# A nanobody against a Rhodobacterales phage tail protein

Target, the phage tail protein or possibly one domain of it: MTQLVLNALTDHYNRLRLQCYVVPGITQADGGPLEIYYDPPTNAQGNEIQTRAKGNTALTTLYTVLLLAKDKDGNRLFDDSAGTVQALTENVPGRVLTGIAAAIMTFSDGAKLGNSSSPAPTPDLSTG

Starting nanobody, numbered sequentially rather than by an antibody scheme: QVKLEESGGGLVQAGGSLRLSCAASGSTDRINVMGWFRQAPGKEREFVADIFFFFNATYYADSVKGRFTIYRDNYKNTVYLQMNSLKPEDTAVYYCNALKLSINAEYWGQGTQVTVSS

Folding the sequences together gives this model.
Amino acid sequence: MTQLVLNALTDHYNRLRLQCYVVPGITQADGGPLEIYYDPPTNAQGNEIQTRAKGNTALTTLYTVLLLAKDKDGNRLFDDSAGTVQALTENVPGRVLTGIAAAIMTFSDGAKLGNSSSPAPTPDLSTG
Amino acid sequence: QVKLEESGGGLVQAGGSLRLSCAASGSTDRINVMGWFRQAPGKEREFVADIFFFFNATYYADSVKGRFTIYRDNYKNTVYLQMNSLKPEDTAVYYCNALKLSINAEYWGQGTQVTVSS
Repeated sequence: MTQLVLNALTDHYNRLRLQCYVVPGITQADGGPLEIYYDPPTNAQGNEIQTRAKGNTALTTLYTVLLLAKDKDGNRLFDDSAGTVQALTENVPGRVLTGIAAAIMTFSDGAKLGNSSSPAPTPDLSTG
Repeated sequence: QVKLEESGGGLVQAGGSLRLSCAASGSTDRINVMGWFRQAPGKEREFVADIFFFFNATYYADSVKGRFTIYRDNYKNTVYLQMNSLKPEDTAVYYCNALKLSINAEYWGQGTQVTVSS
């Protein structure tokens, strides 16, 4: 019973990995839109974010982005060096970080049209 | 499908106040952000203000800071824009905008006219 339930929960998590947020109004050097990839946050990741942020909302958004934002191959975009933290803090508008963090924290759970209380099978339009 | 309906626009004297409302209906769960943009005749549409629901964070264009306040009704999918100390430069059509960030979906209202006479 325990292993069957764990397998189902893990399979569900794996189907939700590597979602994509298109950052409004920002383009990359190649002219394409800025795309931020992410997995649904785990409890361990949430705990680490809370530990680092110490209840500060601006730091919560910062550490959400720092720890969870990925490229299209699933690699983390940012290390947690002091230089990277400082750059994200001082050289990126807070509204932009808040948008990325909000997308990560409200990840798609597979329900299209936003039914979060009762997930149902829907065509996956996010990959098109 | 999300539908956005703006209300509260009108004609007001400079220095006056208006409150805009935007009500969202339809598939409104998972809306992450609601906000306002405006467009004056012959100008590009510009950002005014928005509110991020998850973090309860608000942002404003520099031109409206200290004069405009965005807030939401926790019991409704409605956001408000309180506009104080209005100037003729605030004359524009104000559009409500809603985002479902995690699925890259964006929705717009039809707009409400605000006219500030000197």

All structures here are predicted, and every binding outcome is computed from them rather than measured.

## Around the target's Arg95

Judged against the starting design, Leu99Arg confers improved predicted binding. Leu99, in the binder's CDR3, has no consistent contact with the target, while the arginine sits near the target's Arg95, a like charge. Binder Phe52 gains contact with target Ala102, and binder Arg30 loses its hydrogen bond to the backbone of target Thr106. These contacts do not explain the gain, but the variant becomes the incumbent, the best design so far.

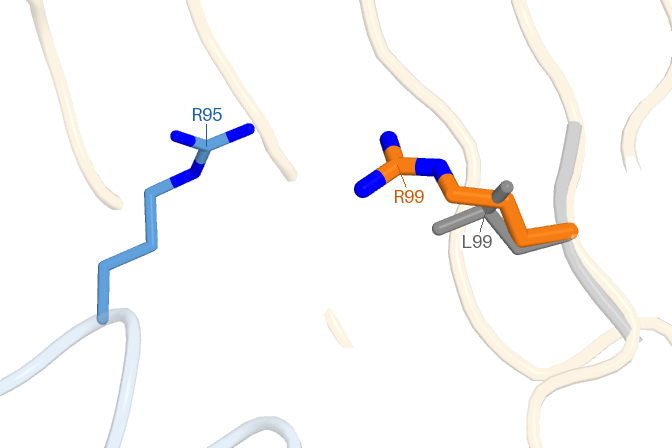
Leu99Arg near target Arg95, with the old binder laid onto the new pose, the old side chain in gray, the new one in orange and target residues in blue. Each close-up shows one of several predicted models, with close polar atoms joined by dashes; some don't hold up in repeat predictions, and the text doesn't count them.

For Ala57Ser+Tyr59Trp, in CDR2, the computed call is improved binding, and both substitutions carry forward. Position 57 only grazes target Thr98, before and after. Trp59 covers target Gly94, Arg95 and Thr98 as the tyrosine does, but without its hydrogen bonds to Thr98 and the Gly94 backbone. Binder Asp50 now rests against Arg95, while binder Phe52 and Phe55 lose touch with target Ala102 and Thr60, respectively. Neither substitution can be credited alone.

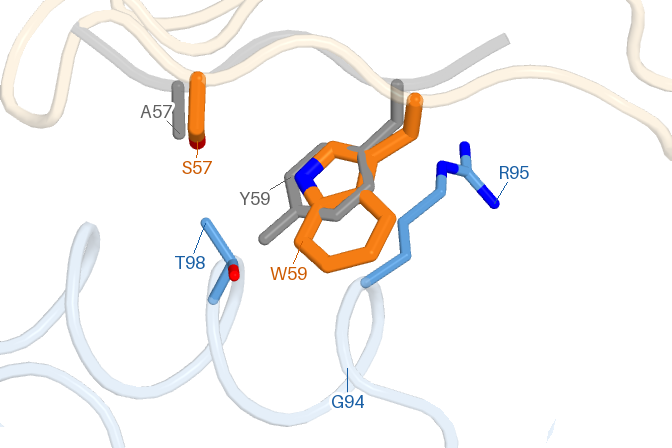
Ala57Ser+Tyr59Trp beside target Gly94, Arg95 and Thr98.

The binder bearing Arg99Trp is predicted to underperform the incumbent by a wide margin. The like-charge pairing with target Arg95 disappears, and the indole meets target Pro24. New contacts form with target Ser117 and Pro121, but binder Leu101 loses target Ala102. Since arginine beats both leucine and tryptophan, position 99 may prefer a flexible polar side chain to a hydrophobic one. Arg99 stays.

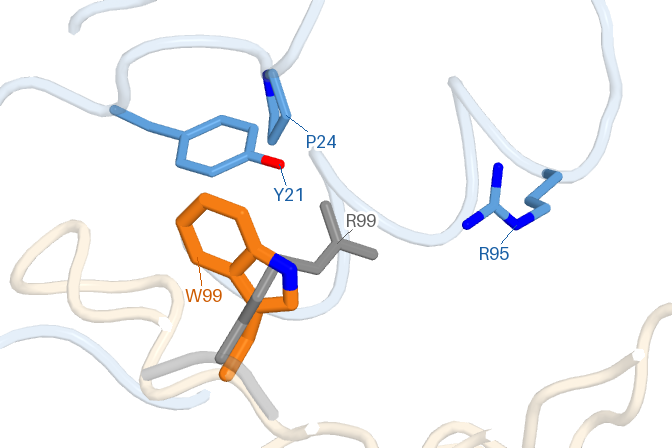
Arg99Trp with target Tyr21, Pro24 and Arg95.

It would seem that Phe52Gly leaves predicted affinity far lower, and the incumbent stands. The CDR2 phenylalanine lies across Arg95, Thr98 and Gly99 of a target helix, where glycine's lack of a side chain exposes a surface for a ring to cover. With glycine in the binder too, the complex cannot be placed reliably, which suggests that this ring is an anchor.

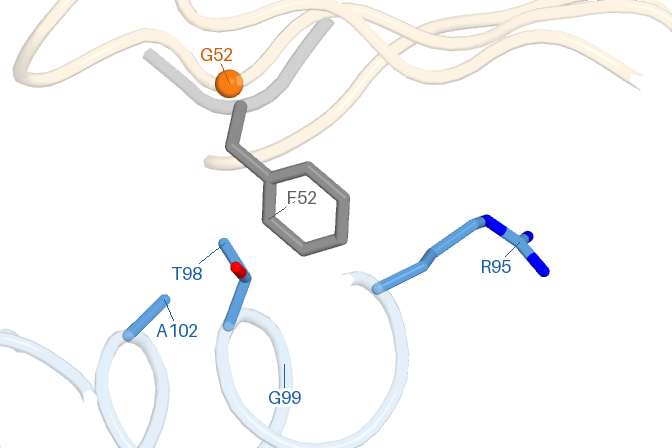
Phe52Gly, laid onto the earlier design's pose, with target Arg95, Thr98, Gly99 and Ala102.

## CDR3 and the target loop from Phe107

With Ser102Arg, modelled binding is greatly diminished, so the serine remains. It nestles against target Phe107 and Ser108, whereas arginine keeps only Phe107, and binder Asn104 loses its hydrogen bond to the backbone of target Cys20. A long side chain probably fits poorly where CDR3 runs so close to the target.

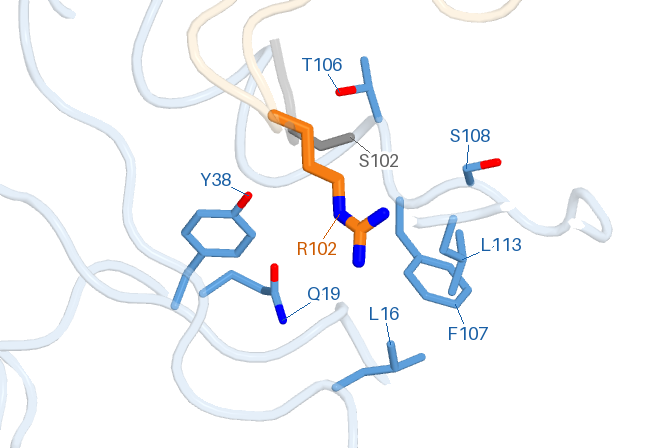
Ser102Arg among target residues including Thr106, Phe107 and Ser108.

Judged against the incumbent, Ile103Tyr confers improved predicted binding and is adopted. Isoleucine contacts target Ser116; tyrosine lies against Ser108 and Asn115 and hydrogen-bonds to Asp109. A ring with a hydroxyl plausibly suits this polar loop better than a purely aliphatic group. The pose also shifts: binder Ser102 bonds to the backbone of target Ser108, and framework residues Arg45 and Tyr95 engage target Pro121, so the benefit may not be wholly local.

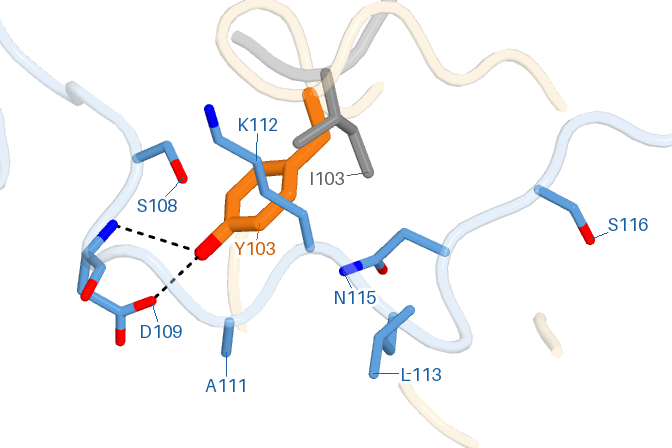
Ile103Tyr with the target loop that includes Ser108, Asp109, Asn115 and Ser116.

For Ser102Phe, the computed call is much weaker binding, and the incumbent holds. The ring keeps contact with target Phe107 and Ser108 and reaches Gln19, but cannot make the serine's hydrogen bonds to the backbone of target Thr106 and Ser108. Binder Tyr103 gains target Lys112, while binder Arg45 loses its bond to target Pro121. Taken with the arginine result, this points to a site for a small polar residue.

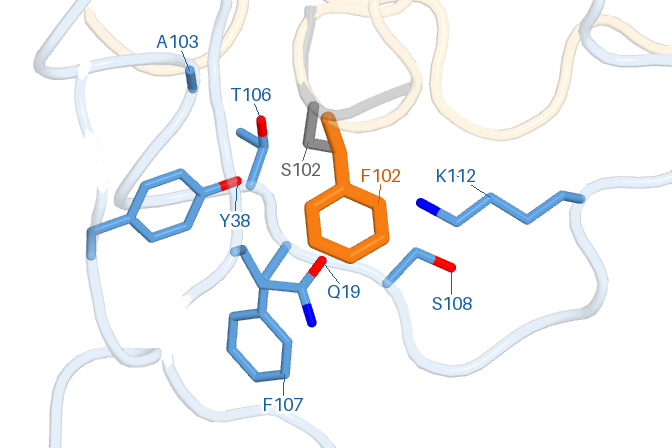
Ser102Phe with target Gln19, Thr106, Phe107, Ser108 and their neighbors.

## The target's helical face

The binder bearing Phe55Tyr+Lys100His is predicted to fall far short of the incumbent and is set aside. In CDR2, Phe55 sits against target Thr61, Ala101 and Ala102; tyrosine moves to Thr57 and Thr60, and binder Phe54 takes over the alanines while leaving target Thr106. In CDR3, Lys100 hydrogen-bonds to target Asn115, whereas histidine touches Leu113 instead. A hydroxyl unsuited to the alanine patch, the lost lysine bond, or both could be responsible.

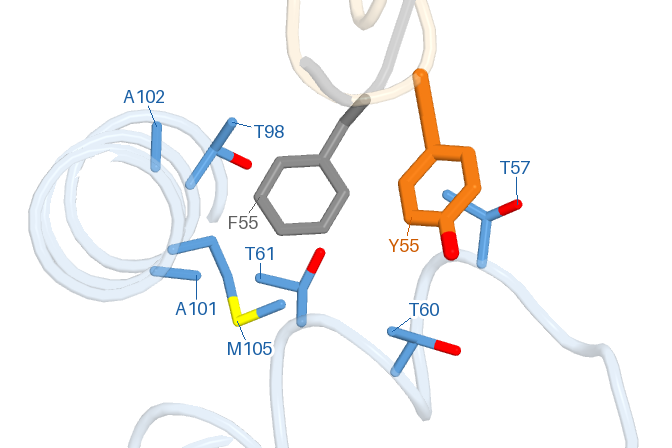
Phe55Tyr with target residues including Thr57, Thr60, Thr61, Ala101 and Ala102.

It would seem that Trp59Tyr leaves predicted affinity about where it was, and Trp59 is retained. Tyrosine covers the same target residues, Gly94, Arg95 and Thr98, and restores a hydrogen bond to Thr98. Either ring appears adequate here. This raises doubt that tryptophan drives the earlier gain from Ala57Ser+Tyr59Trp, although the background has since changed and Ala57Ser is never tested alone.

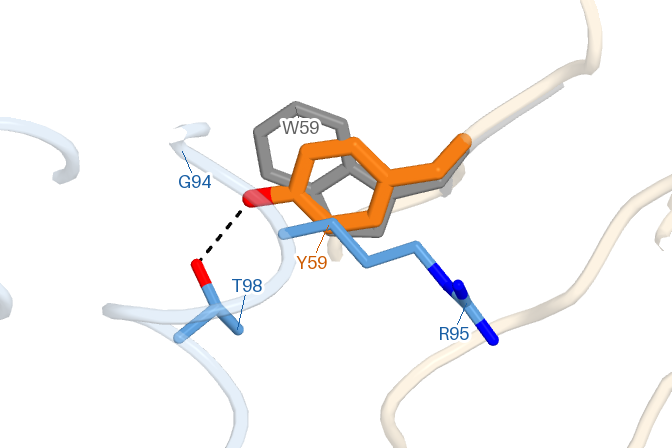
Trp59Tyr over target Gly94, Arg95 and Thr98.

With Leu101Lys, modelled binding is sharply diminished, and the substitution is dropped. The CDR3 leucine occupies a largely nonpolar patch formed by target Tyr21, Gly99, Ala102 and Ala103. Lysine abandons it for Thr106 and Phe107, presumably because burying a charge there is costly. Binder Ser102 also trades its hydrogen bond to the backbone of target Thr106 for one to target Tyr38.

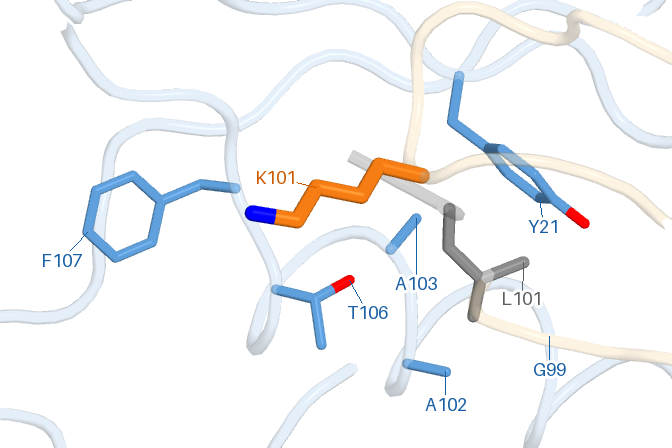
Leu101Lys with target Tyr21, Gly99, Ala102, Ala103, Thr106 and Phe107.

Judged against the incumbent, Phe55His+Ala105Leu confers greatly diminished predicted binding, and neither substitution is kept. Histidine leaves target Thr61, Ala101 and Ala102 for Thr57. In CDR3, Ala105 only skims target Ser116 and Ser117, while leucine settles against Ser116. Binder Ser102 also exchanges its backbone partners, target Thr106 and Ser108, for other hydrogen bonds. Both of the more polar rings tried at position 55 vacate the alanine patch, which hints at a preference for phenylalanine, but each comes with another substitution.

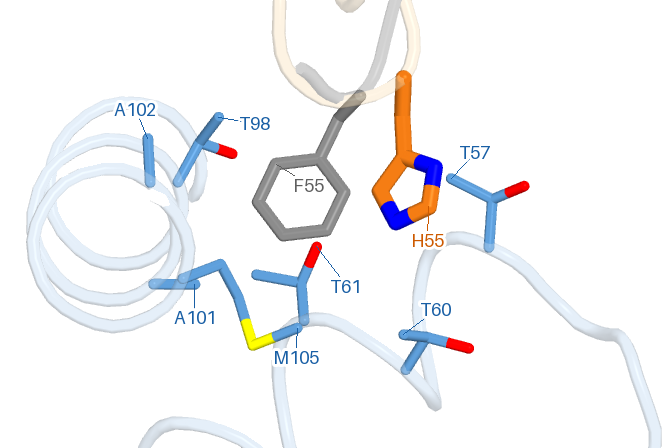
Phe55His with target residues including Thr57, Thr61, Ala101 and Ala102.

## The target's strand and the neighboring aromatic sites

For Asn104Ile, the computed call is weaker binding, so asparagine stays. This CDR3 residue hydrogen-bonds to the backbone of target Cys20 and Val22 and lies against Tyr21 and Val22. Isoleucine makes only glancing contact with Cys20, Val22 and Ser117. An exposed strand backbone offers polar groups that an amide can pair with and a hydrocarbon cannot, which probably contributes to the loss.

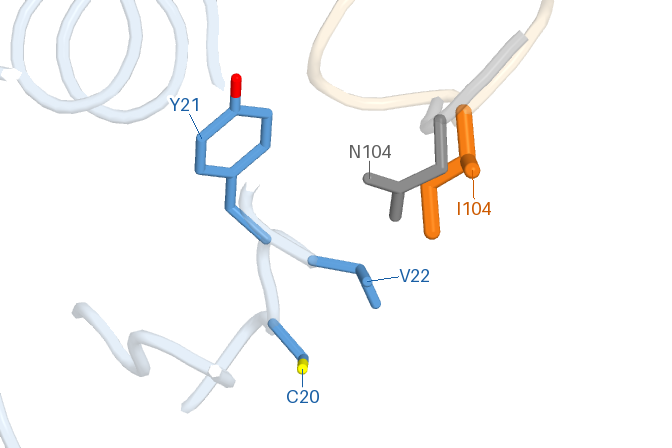
Asn104Ile beside target Cys20, Tyr21 and Val22.

The binder bearing Phe52Tyr is predicted to perform much like the incumbent, which keeps Phe52. The ring still spans target Arg95, Thr98 and Gly99, and the hydroxyl adds no hydrogen bond. Elsewhere, binder Tyr103 gains target Leu113 and binder Asp50 sits less snugly against Arg95. Set beside the glycine result, this suggests that coverage by the ring is what matters.

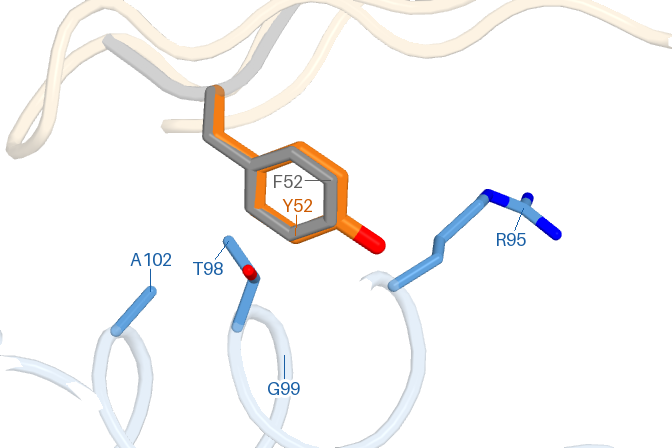
Phe52Tyr with target Arg95, Thr98, Gly99 and Ala102.

It would seem that Trp59Tyr+Tyr103Ile leaves predicted affinity lower, and the pair is not adopted. Tyr59 again covers target Gly94, Arg95 and Thr98 and bonds to Thr98. Ile103 gives up the tyrosine's packing against target Ser108 and Asn115 and its hydrogen bond to Asp109, bonding instead to Asn115 through its own backbone. Because Trp59Tyr alone is about neutral, the loss most likely comes from position 103.

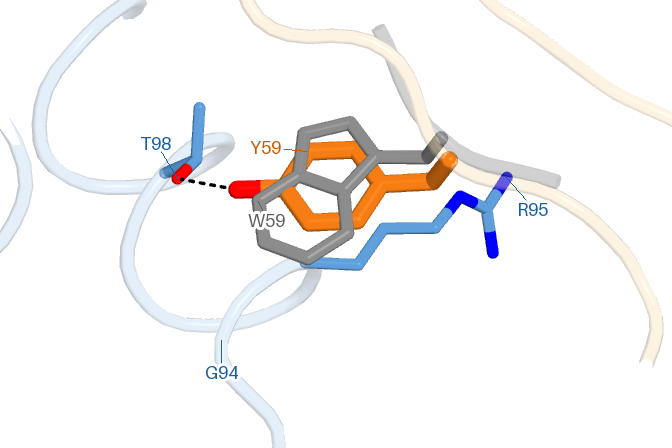
Trp59Tyr beside target Gly94, Arg95 and Thr98.

With Asn104Leu, modelled binding is diminished, and the incumbent remains. Unlike isoleucine, leucine preserves the contact with target Tyr21 and Val22, yet it too lacks the hydrogen bonds to the Cys20 and Val22 backbone. In both variants, binder Ser102 loses its bond to target Ser108 and binder Tyr103 slips off target Asn115. The amide therefore seems to grip the strand and help position the preceding CDR3 residues.

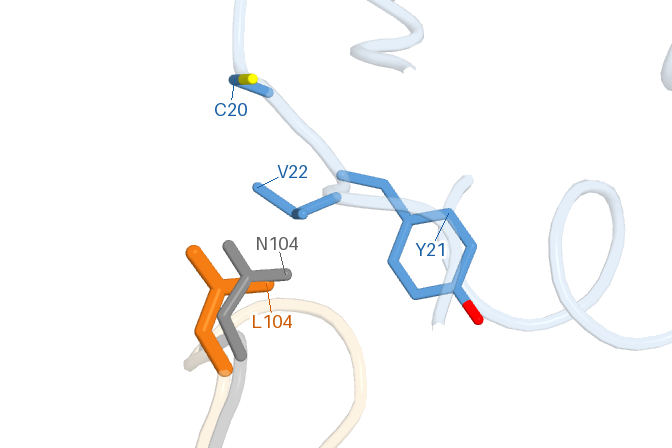
Asn104Leu beside target Cys20, Tyr21 and Val22.

## What the predictions favor

The best design comes from the Ile103Tyr step and carries Ala57Ser+Tyr59Trp+Leu99Arg+Ile103Tyr. Its interface is modelled with confidence, and it is predicted to bind far better than the start.

Final sequence: QVKLEESGGGLVQAGGSLRLSCAASGSTDRINVMGWFRQAPGKEREFVADIFFFFNSTWYADSVKGRFTIYRDNYKNTVYLQMNSLKPEDTAVYYCNARKLSYNAEYWGQGTQVTVSS

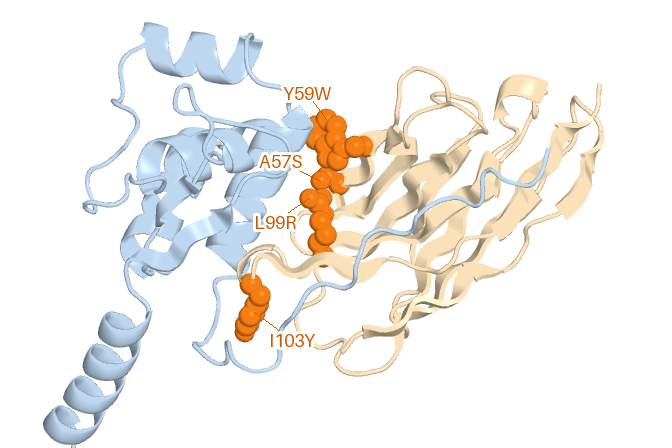
The whole final complex, with the target in pale blue, the binder in pale orange and side chains that differ from the start as orange spheres.

On the target's helical face, the predictions favor aromatic and nonpolar cover. Phenylalanine or tyrosine serves at binder position 52, tryptophan or tyrosine at 59, and leucine at 101. Phe55 is the safer choice over the alanine patch, though the evidence comes only from paired substitutions. Binder Asp50 forms a salt bridge with target Arg95 in both the starting and final designs, but is never varied. Arginine is the best residue tried at binder position 99, despite the nearby like charge.

Along the target's loop and strand, the predictions favor hydrogen bonding from CDR3: a small Ser102 for the backbone of target Thr106 and Ser108, Tyr103 for target Asp109, and Asn104 for the backbone of target Cys20 and Val22. In the binder, they argue against removing the ring at 52, tryptophan at 99, lysine at 101, bulk at 102, and aliphatic replacements at 103 or 104.